# Reading an acidic, greasy patch: a nanobody against a bacterial Dps protein

Some protein surfaces ask a binder for two things at once. The site here is one of them: a loop and the helix that follows it, dotted with glutamates (Glu78, Glu79, Glu86, Glu89, Glu99), with hydrophobic residues such as Ile88, Ile93 and Leu142 in between. A binder has to answer the negative charge without wasting the greasy ground, and it has to fit its side chains into the space available.

The target is a DNA starvation/stationary phase protection protein (Dps) from the Terrabacteria group, one of a family that helps protect bacterial DNA under stress.

Target sequence: MLESKLNNLLSDYVVLSHKTQNFHWYVKGTGFFAAHAALETLYDQTFDTIDEIAEQILMVGGKPVASLAEFAKLASIEEAPAQYIEPIEAYGILKADYEKVLAEVKDVKAAAEEAGVDLIAGAMDELIASLSKSVWMLSQSLL

The binder is a nanobody, a single antibody domain that makes most of its contacts through three loops, CDR1 to CDR3. Its residues are numbered sequentially along the chain, not by an antibody scheme.

Starting nanobody: DVQLQASGGGSVQAGGSLRLSCVASQNILKFKVLGWYRQVPGSQRERVALIVDDTLIYAGSVEGRFTISRDNAKNSIYLQMNNLKPEDSAVYYCRAIGSGFYWGQGTQVTVSS

Here is the predicted structure of the unmutated complex.
Amino acid sequence: MLESKLNNLLSDYVVLSHKTQNFHWYVKGTGFFAAHAALETLYDQTFDTIDEIAEQILMVGGKPVASLAEFAKLASIEEAPAQYIEPIEAYGILKADYEKVLAEVKDVKAAAEEAGVDLIAGAMDELIASLSKSVWMLSQSLL
Amino acid sequence: DVQLQASGGGSVQAGGSLRLSCVASQNILKFKVLGWYRQVPGSQRERVALIVDDTLIYAGSVEGRFTISRDNAKNSIYLQMNNLKPEDSAVYYCRAIGSGFYWGQGTQVTVSS
């Protein structure tokens, strides 16, 4: 149902935000300065979105998952190990992760429309726009 | 744990060709980044070619001469190296990145002038 999809999405944002921060810490090599800054921008954006999703769940009478253990259990985004990584490798992984979350947001939007929950459907449109931009930028970094 | 076994190295004269193979112990569809790096003694490993999802990425020094490919049924990735130059001499390592990050054991490529 819509609440469980929203909690899955919330959990994916939590894991994705921290994974991107992990890459910000562990990125090395050619292009380090640009990658270090770009990864910070990306994790800041995803981190801010966590709060927005959790509050939207509350606003529609739902109950957001709120523990790290539960986020890790529900997320489909896989964590990364604590190991050094080249910028282009990190961008490749994140592009795939962002595409997965983008597809998930579109699925949440469809469920919200079916349930008549305009608040959530509208919020998903904003996430689609931001994720599509991030996917485009990550795609450009791989060319 | 994932094991990557690289093979196909050897000695060739400049202008020759070699094909490297890397066989994974697990399903390579689990990895979003697959590829080849190389290392000359005393230097850092350098990127040669990557497959990122379906995008192929080459170092400028090998573009047009090297081709990376994959065979999902054989859990293998390949590097076709044509028009080899002495500066291509290195140990070549395969790389797989997903929820874990893995290196293969290297295979030596030596190109004599």
């Amino acid at each position: 149902m819509l609440e469980s999809k929203l909690n899955n999405l919330l959990s994916d944002y939590v894991v994705l935000s921290h994974k991107t921060q992990n890459f910000h810490w562990y990125v090395k090599g050619t292009g380090f300065f640009a990658a270090h800054a770009a990864l910070e921008t990306l994790y800041d954006q995803t981190f801010d979105t966590i709060d927005e999703i959790a509050e939207q769940i509350l606003m529609v009478g739902g109950k957001p998952v709120a523990s790290l253990a539960e986020f890790a259990k529900l997320a489909s985004i896989e964590e990364a190990p604590a190991q050094y990584i080249e910028p282009i490798e990190a961008y490749g992984i994140l592009k795939a992760d962002y595409e997965k979350v983008l597809a998930e947001v579109k699925d949440v939007k469809a469920a919200a429309e079916e349930a008549g929950v305009d608040l959530i459907a509208g919020a998903m449109d904003e996430l689609i726009a931001s994720l599509s931009k991030s996917v485009w930028m990550l795609s450009q970094s791989l060319l | 744990d994932v094991q990557l076994q690289a093979s196909g190295g050897g000695s060739v004269q400049a202008g020759g060709s070699l094909r490297l193979s890397c066989v994974a112990s697990q399903n390579i569809l689990k990895f979003k980044v697959l590829g080849w790096y190389r290392q000359v003694p005393g230097s850092q490993r350098e990127r040669v070619a990557l497959i990122v999802d379906d995008t192929l990425i080459y170092a400028g020094s090998v573009e047009g001469r090297f081709t990376i490919s994959r065979d999902n049924a054989k859990n293998s990735i390949y590097l076709q190296m044509n028009n080899l130059k002495p500066e291509d001499s290195a140990v070549y390592y395969c790389r797989a990145i997903g929820s874990g990050f893995y290196w293969g054991q290297g295979t030596q490529v030596t190109v004599s002038s």

Both the structures and the rankings below come from computation; nobody has measured whether any of these designs binds.

## The starting interface

In the starting model, binder Arg95 in CDR3 forms a salt bridge with target Glu89, and framework Tyr37 hydrogen-bonds to the same glutamate. Val52 and Ile57 in CDR2 cover Leu142, with Val52 also on Gly92 and Ile57 on Ile88. Further along CDR3, Ile97 sits on Glu89 and Ile93, Ser99 on Glu78, and Phe101 on Pro81, Gln83 and Ile85. In CDR1, Val33 meets Glu89 and Lys32 lies against Ala96. One contact looks awkward: CDR2 Asp53 is close to Glu99, negative beside negative.

This design is the first reference. Each new design edits the current reference, and replaces it only if it ranks better.

## CDR2 against the helix

Design 1 combines p.Leu50Asn in CDR2 with p.Gly100Trp in CDR3. It ranks far worse than the reference, which stays. Leu50 had only light contact with Ile88 and Glu89, and Gly100 only grazed Pro81. With both edits, the model no longer settles on a trustworthy placement, so the new contacts can't be read. A likely reason is bulk: tryptophan is the largest side chain, and glycine has none.

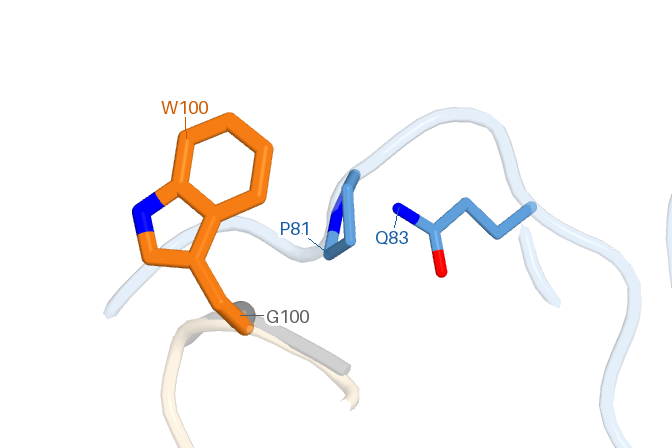
p.Gly100Trp beside target Pro81 and Gln83, with the old side chain in gray, the new one in orange and the target's residues in blue. Each close-up shows one of several predicted models, with close polar atoms joined by dashes; only those that persist from model to model count as bonds in the text.

Design 2 carries p.Val33Tyr in CDR1 and p.Val52Arg in CDR2. The result is a large predicted loss, and the reference is kept. Val33 had been resting on Glu89, and Val52 on Gly92 and Leu142. No dependable pose remains to show what replaced them. Arginine's charge is probably a poor match for Leu142, though the tyrosine may share the blame.

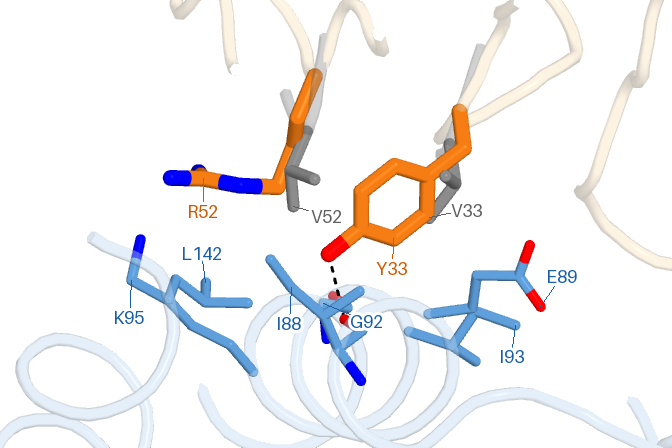
p.Val33Tyr and p.Val52Arg near target Ile88, Glu89, Gly92, Ile93, Lys95 and Leu142.

Design 3 makes two CDR2 side chains smaller, with p.Leu50Ser and p.Ile57Val. By the score it is inferior to the reference, which carries on unchanged. Ser50 keeps no lasting contact with the target. Val57 still covers Ile88 but loses Leu142, and the unedited Val52 comes away from Gly92. Tyr37 and Arg47 both pick up Glu86, the arginine through a salt bridge, yet the ranking still falls. The likely cost is lost hydrophobic cover.

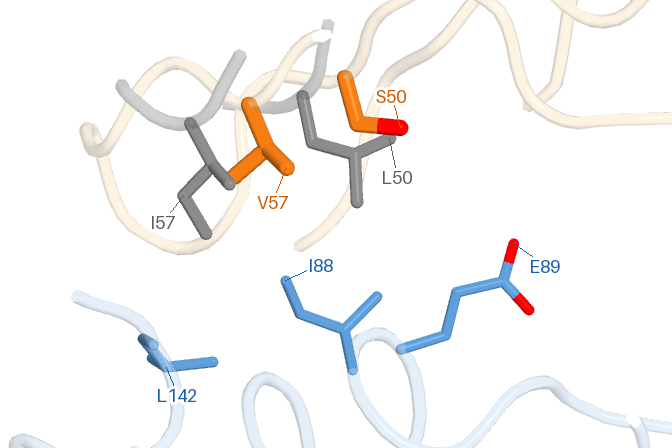
p.Ile57Val and p.Leu50Ser near target Ile88, Glu89 and Leu142.

## The CDR3 arginine, its glycines and the CDR2 floor

Design 4 brings together p.Arg95Phe and p.Gly100Ile, both in CDR3. It is much inferior by the score, so the reference holds. Arg95 had supplied the salt bridge to Glu89, while Gly100 touched Pro81 only lightly. The model offers no reliable arrangement for the new pair. Phenylalanine has no charge to offer Glu89, which may explain part of the drop; the isoleucine's share can't be separated.

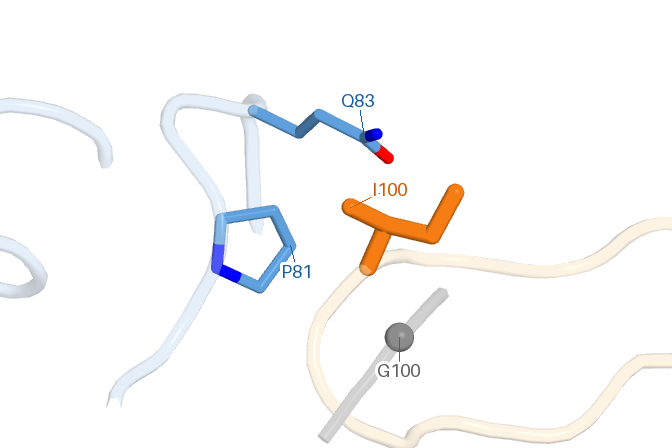
p.Gly100Ile, laid onto the earlier design's pose, beside target Pro81 and Gln83.

Design 5 joins p.Leu50Asp in CDR2 to p.Gly98Phe in CDR3. Again there is a large predicted loss and no change of reference. Leu50 had brushed Ile88 and Glu89, and Gly98 had brushed Ile93. Where the new side chains go is unclear, because the predicted complex is not confident. An aspartate in Leu50's place would bring negative charge towards Glu89, a plausible source of trouble.

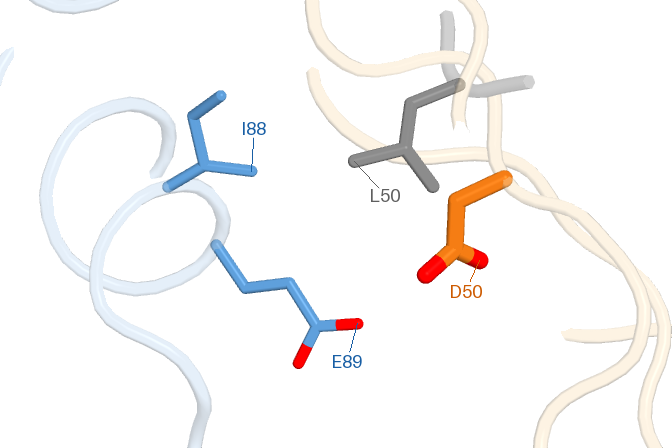
p.Leu50Asp near target Ile88 and Glu89.

Design 6 uses p.Leu50Val and p.Val52Pro, both in CDR2. It ranks worse, and the reference remains in place. Val50 has no stable contact with the target, and Pro52 touches Leu142 but no longer Gly92. Phe101 gains Ile93, which doesn't make up the difference. Both new residues are still nonpolar, so polarity isn't the issue; reduced contact is the simplest reading.

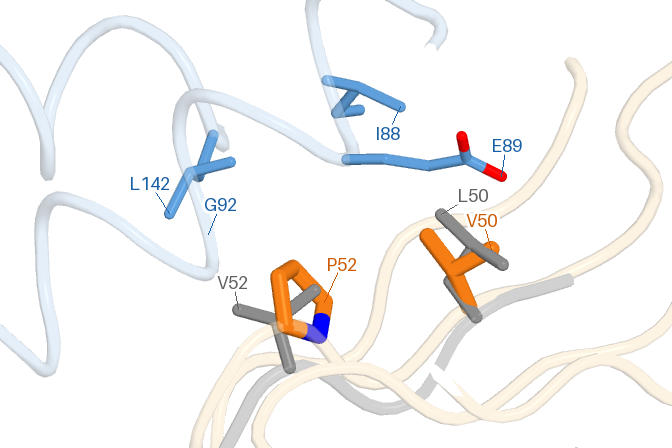
p.Val52Pro and p.Leu50Val near target Ile88, Glu89, Gly92 and Leu142.

## Along the CDR3 loop

Design 7 consists of p.Lys30Arg in CDR1 and p.Ser99Ala in CDR3. The ranking is essentially level with the reference, which is kept. Residue 30 has no steady target contact as either lysine or arginine, and both keep the same positive charge. Ala99 stays against Glu78 just as Ser99 did, which suggests that the serine's hydroxyl adds little here.

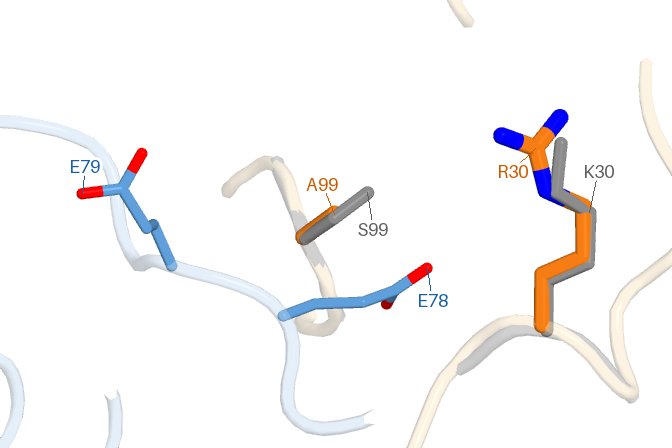
p.Ser99Ala and p.Lys30Arg, with target Glu78 and Glu79.

Design 8 introduces p.Ile97Arg and p.Phe101Val in CDR3. It scores about the same, so the reference doesn't change. The contacts, however, change a good deal, because the whole pose shifts. Arg97 forms a salt bridge with Glu89 and reaches Ile85, while Val101 keeps only Gln83 of Phe101's three partners. Binder Lys32 leaves Ala96, pairing with target Asp97 but also coming near target Lys100, a like charge. Val33 gains Ile93, Val52 loses Leu142, and Asp53 moves away from Glu99. Gains and losses seem roughly to cancel.

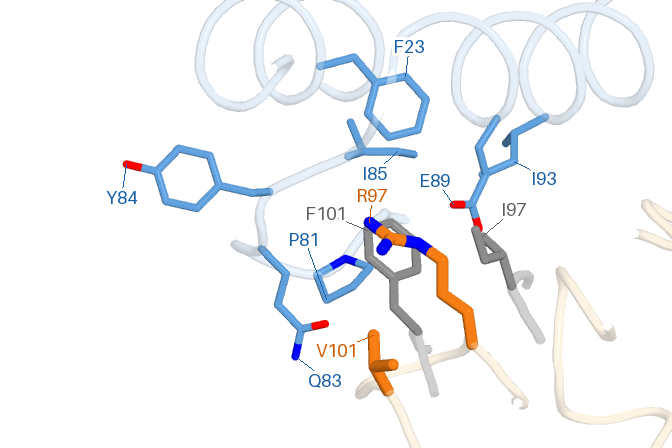
p.Ile97Arg and p.Phe101Val among target Phe23, Pro81, Gln83, Tyr84, Ile85, Glu89 and Ile93.

Design 9 contains p.Val33Pro in CDR1 and p.Ile97Lys in CDR3. It falls far below the reference, which survives. Val33 had touched Glu89, and Ile97 had touched both Glu89 and Ile93. The prediction gives no firm pose to replace those contacts, so they don't explain the result. Positive charge at 97 is a doubtful culprit, since arginine there, in another pairing, came without a loss.

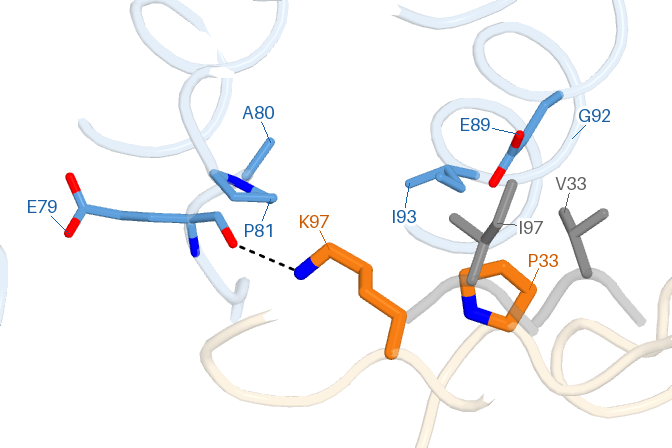
p.Ile97Lys and p.Val33Pro near target Glu79, Ala80, Pro81, Glu89, Gly92 and Ile93.

Design 10 features p.Ser99Tyr and p.Phe101Leu, close neighbours in CDR3. The predicted loss is large, and the reference stands. Ser99 had sat on Glu78, and Phe101 on Pro81, Gln83 and Ile85; the model can't place their replacements with confidence. The much bigger side chain at 99 may not fit, whereas the small alanine was tolerated there in design 7.

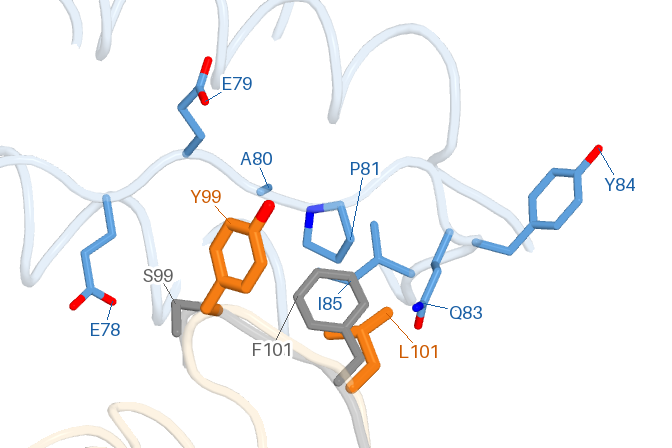
p.Phe101Leu and p.Ser99Tyr near target Glu78, Glu79, Ala80, Pro81, Gln83, Tyr84 and Ile85.

Design 11 puts p.Gly98Phe next to p.Ser99Arg in CDR3. It is far inferior by the score, leaving the reference as it was. On charge alone, an arginine near Glu78 sounds attractive. Yet no credible pose emerges in which to see such a pairing. Two large side chains in place of two small ones may simply be too much for this stretch of loop.

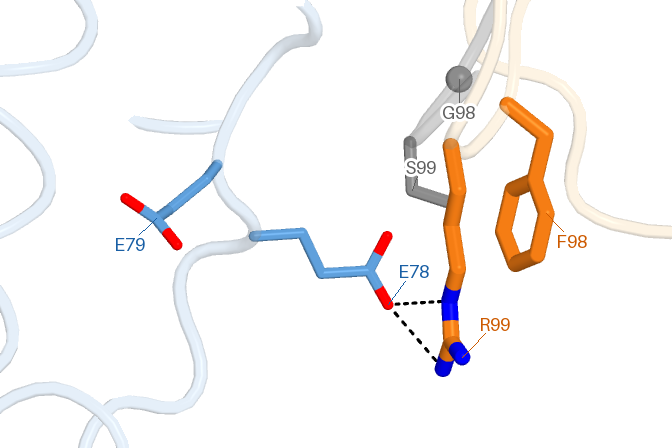
p.Ser99Arg and p.Gly98Phe near target Glu78 and Glu79.

## CDR1 and CDR2 at the far end of the helix

Design 12 pairs p.Lys32Val in CDR1 with p.Asp53Gln in CDR2. It ranks better and becomes the new reference, so both edits are carried forward. Val32 keeps Ala96 and adds Ile93. Gln53 hydrogen-bonds to Lys95 and Glu99 and rests on Ala96, where Asp53 had only faced Glu99's like charge. Phe101 also reaches Phe23. Removing that repulsion probably helps, but the edits came together, so neither can claim the gain.

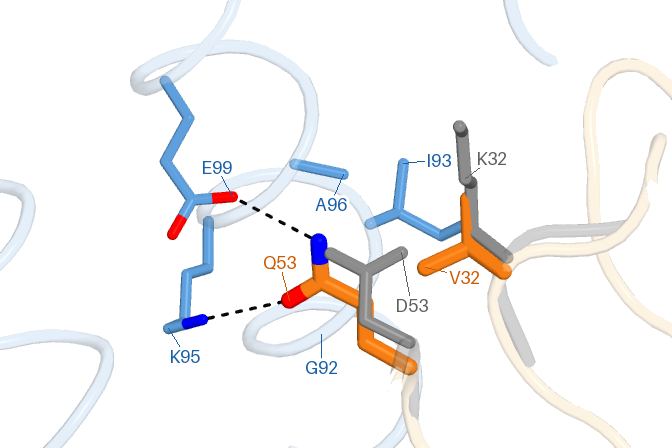
p.Asp53Gln and p.Lys32Val near target Gly92, Ile93, Lys95, Ala96 and Glu99.

Design 13 tries p.Val32Ile and p.Val52Thr on the new reference. This brings a predicted loss, and design 12 remains the reference. Ile32 touches the same Ile93 and Ala96 as valine did. Thr52, by contrast, loses steady contact with Gly92 and Leu142, and Gln53 gives up both hydrogen bonds. Asp54 now pairs with Lys95 but sits near Glu99, and Val33 gains Gly92. The more polar threonine is probably less at home beside Leu142.

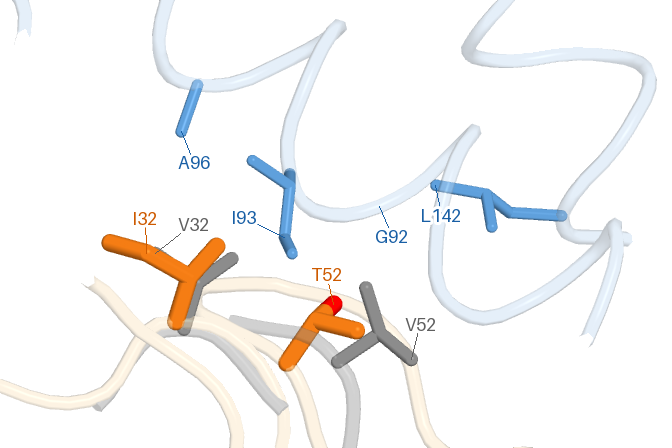
p.Val32Ile and p.Val52Thr near target Gly92, Ile93, Ala96 and Leu142.

Design 14 has p.Thr55Ile in CDR2 and p.Ile97Val in CDR3. It is superior by the score and takes over as the reference with both edits. Thr55 had no steady partner; Ile55 now covers Leu142. Val97, though smaller, keeps Ile97's contacts with Glu89 and Ile93. The added hydrophobic contact is a sensible explanation, although the pair was never split.

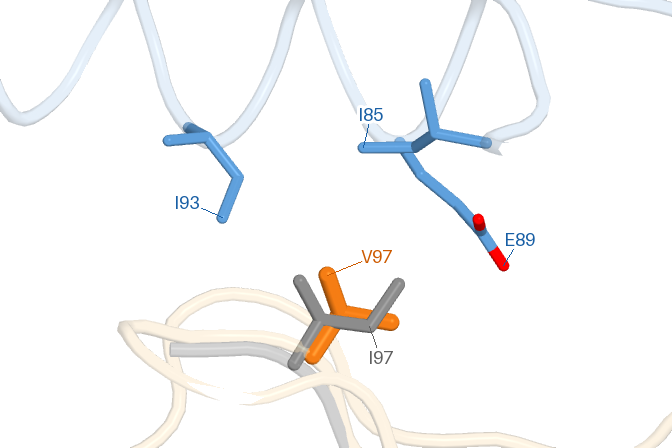
p.Ile97Val near target Ile85, Glu89 and Ile93.

## CDR3 beside the acidic loop

Design 15 sets p.Gly98Glu beside p.Ser99Ala in CDR3. It ranks far worse, and design 14 stays the reference. Glu98 lies close to target Glu78, and Val97 loses Glu89. Ala99 holds its place against Glu78, as it did in design 7 with no loss in ranking. Suspicion therefore falls on the glutamate, whose charge matches its neighbour's.

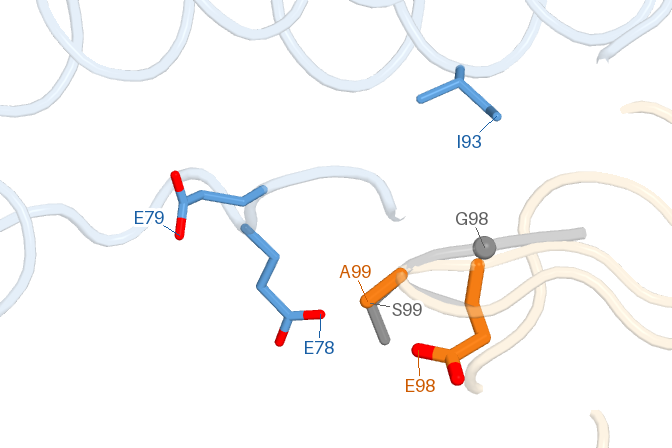
p.Ser99Ala and p.Gly98Glu near target Glu78, Glu79 and Ile93.

Design 16 tests p.Val97Asn and p.Ser99His in CDR3. It is inferior by the score, and the reference is retained. On paper the contacts look richer: Asn97 hydrogen-bonds to Glu89 and still touches Ile93, His99 hydrogen-bonds to Glu78, and Arg47 forms a salt bridge with Glu86. Only Tyr37's contact with Glu86 disappears. These contacts don't explain the drop, a reminder that more polar bonds need not mean a better prediction.

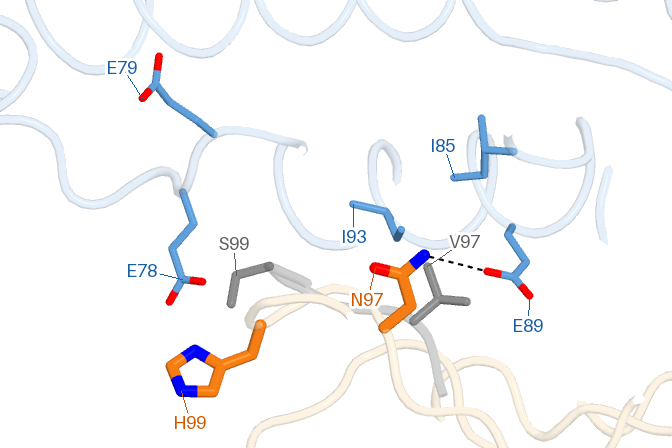
p.Val97Asn and p.Ser99His near target Glu78, Glu79, Ile85, Glu89 and Ile93.

The best design overall is design 14. It differs from the starting nanobody by p.Lys32Val, p.Asp53Gln, p.Thr55Ile and p.Ile97Val, and together these give a large predicted gain over the start.

Best design: DVQLQASGGGSVQAGGSLRLSCVASQNILKFVVLGWYRQVPGSQRERVALIVQDILIYAGSVEGRFTISRDNAKNSIYLQMNNLKPEDSAVYYCRAVGSGFYWGQGTQVTVSS

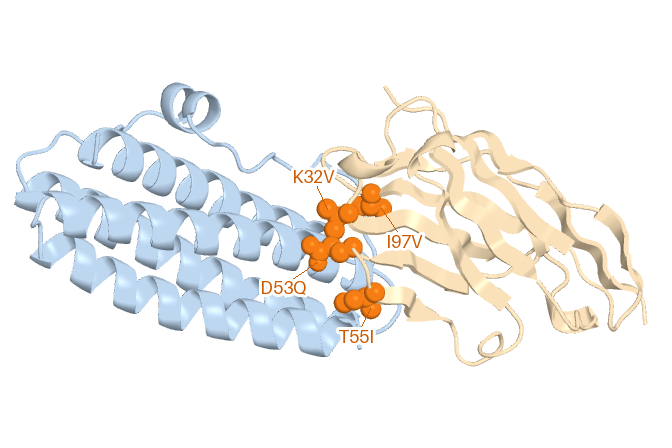
The whole final complex, with the target in pale blue, the binder in pale orange and the side chains that differ from the start as orange spheres.

## What this target wants from a binder

The predictions favor a hydrophobic CDR2 over Ile88, Gly92 and Leu142. Val52, Ile55 and Ile57 provide it in the best design. Arginine, proline and threonine at 52 all came with losses, as did every replacement of Leu50, though always alongside a second edit.

Near Ile93 and Ala96, a small nonpolar residue at 32 suits the site. At 53, a neutral side chain that can hydrogen-bond to Lys95 and Glu99 looks better than an aspartate facing Glu99. These two preferences rest largely on one paired design.

Glu89 is the polar anchor. Keeping Arg95 and Tyr37 there is the cautious choice: the only replacement of Arg95 ranked far worse, but it also altered Gly100. Val33 is also best left alone on present evidence, since tyrosine and proline both appeared in poorly ranked pairs.

CDR3 calls for restraint. Valine or isoleucine at 97 works against Glu89 and Ile93; arginine held level in a shifted pose, while lysine and asparagine came with losses. Gly98 and Gly100 favor staying glycine, as every larger residue tried there accompanied a large loss. Position 99 tolerates serine or alanine, but tyrosine, arginine and histidine all appeared in designs that ranked worse. Phe101 covers Pro81, Gln83 and Ile85 well, though valine's level result leaves open how essential it is.

Above all, avoid adding negative charge near these glutamates, and don't assume that a new salt bridge or hydrogen bond will pay for lost hydrophobic contact or a crowded loop.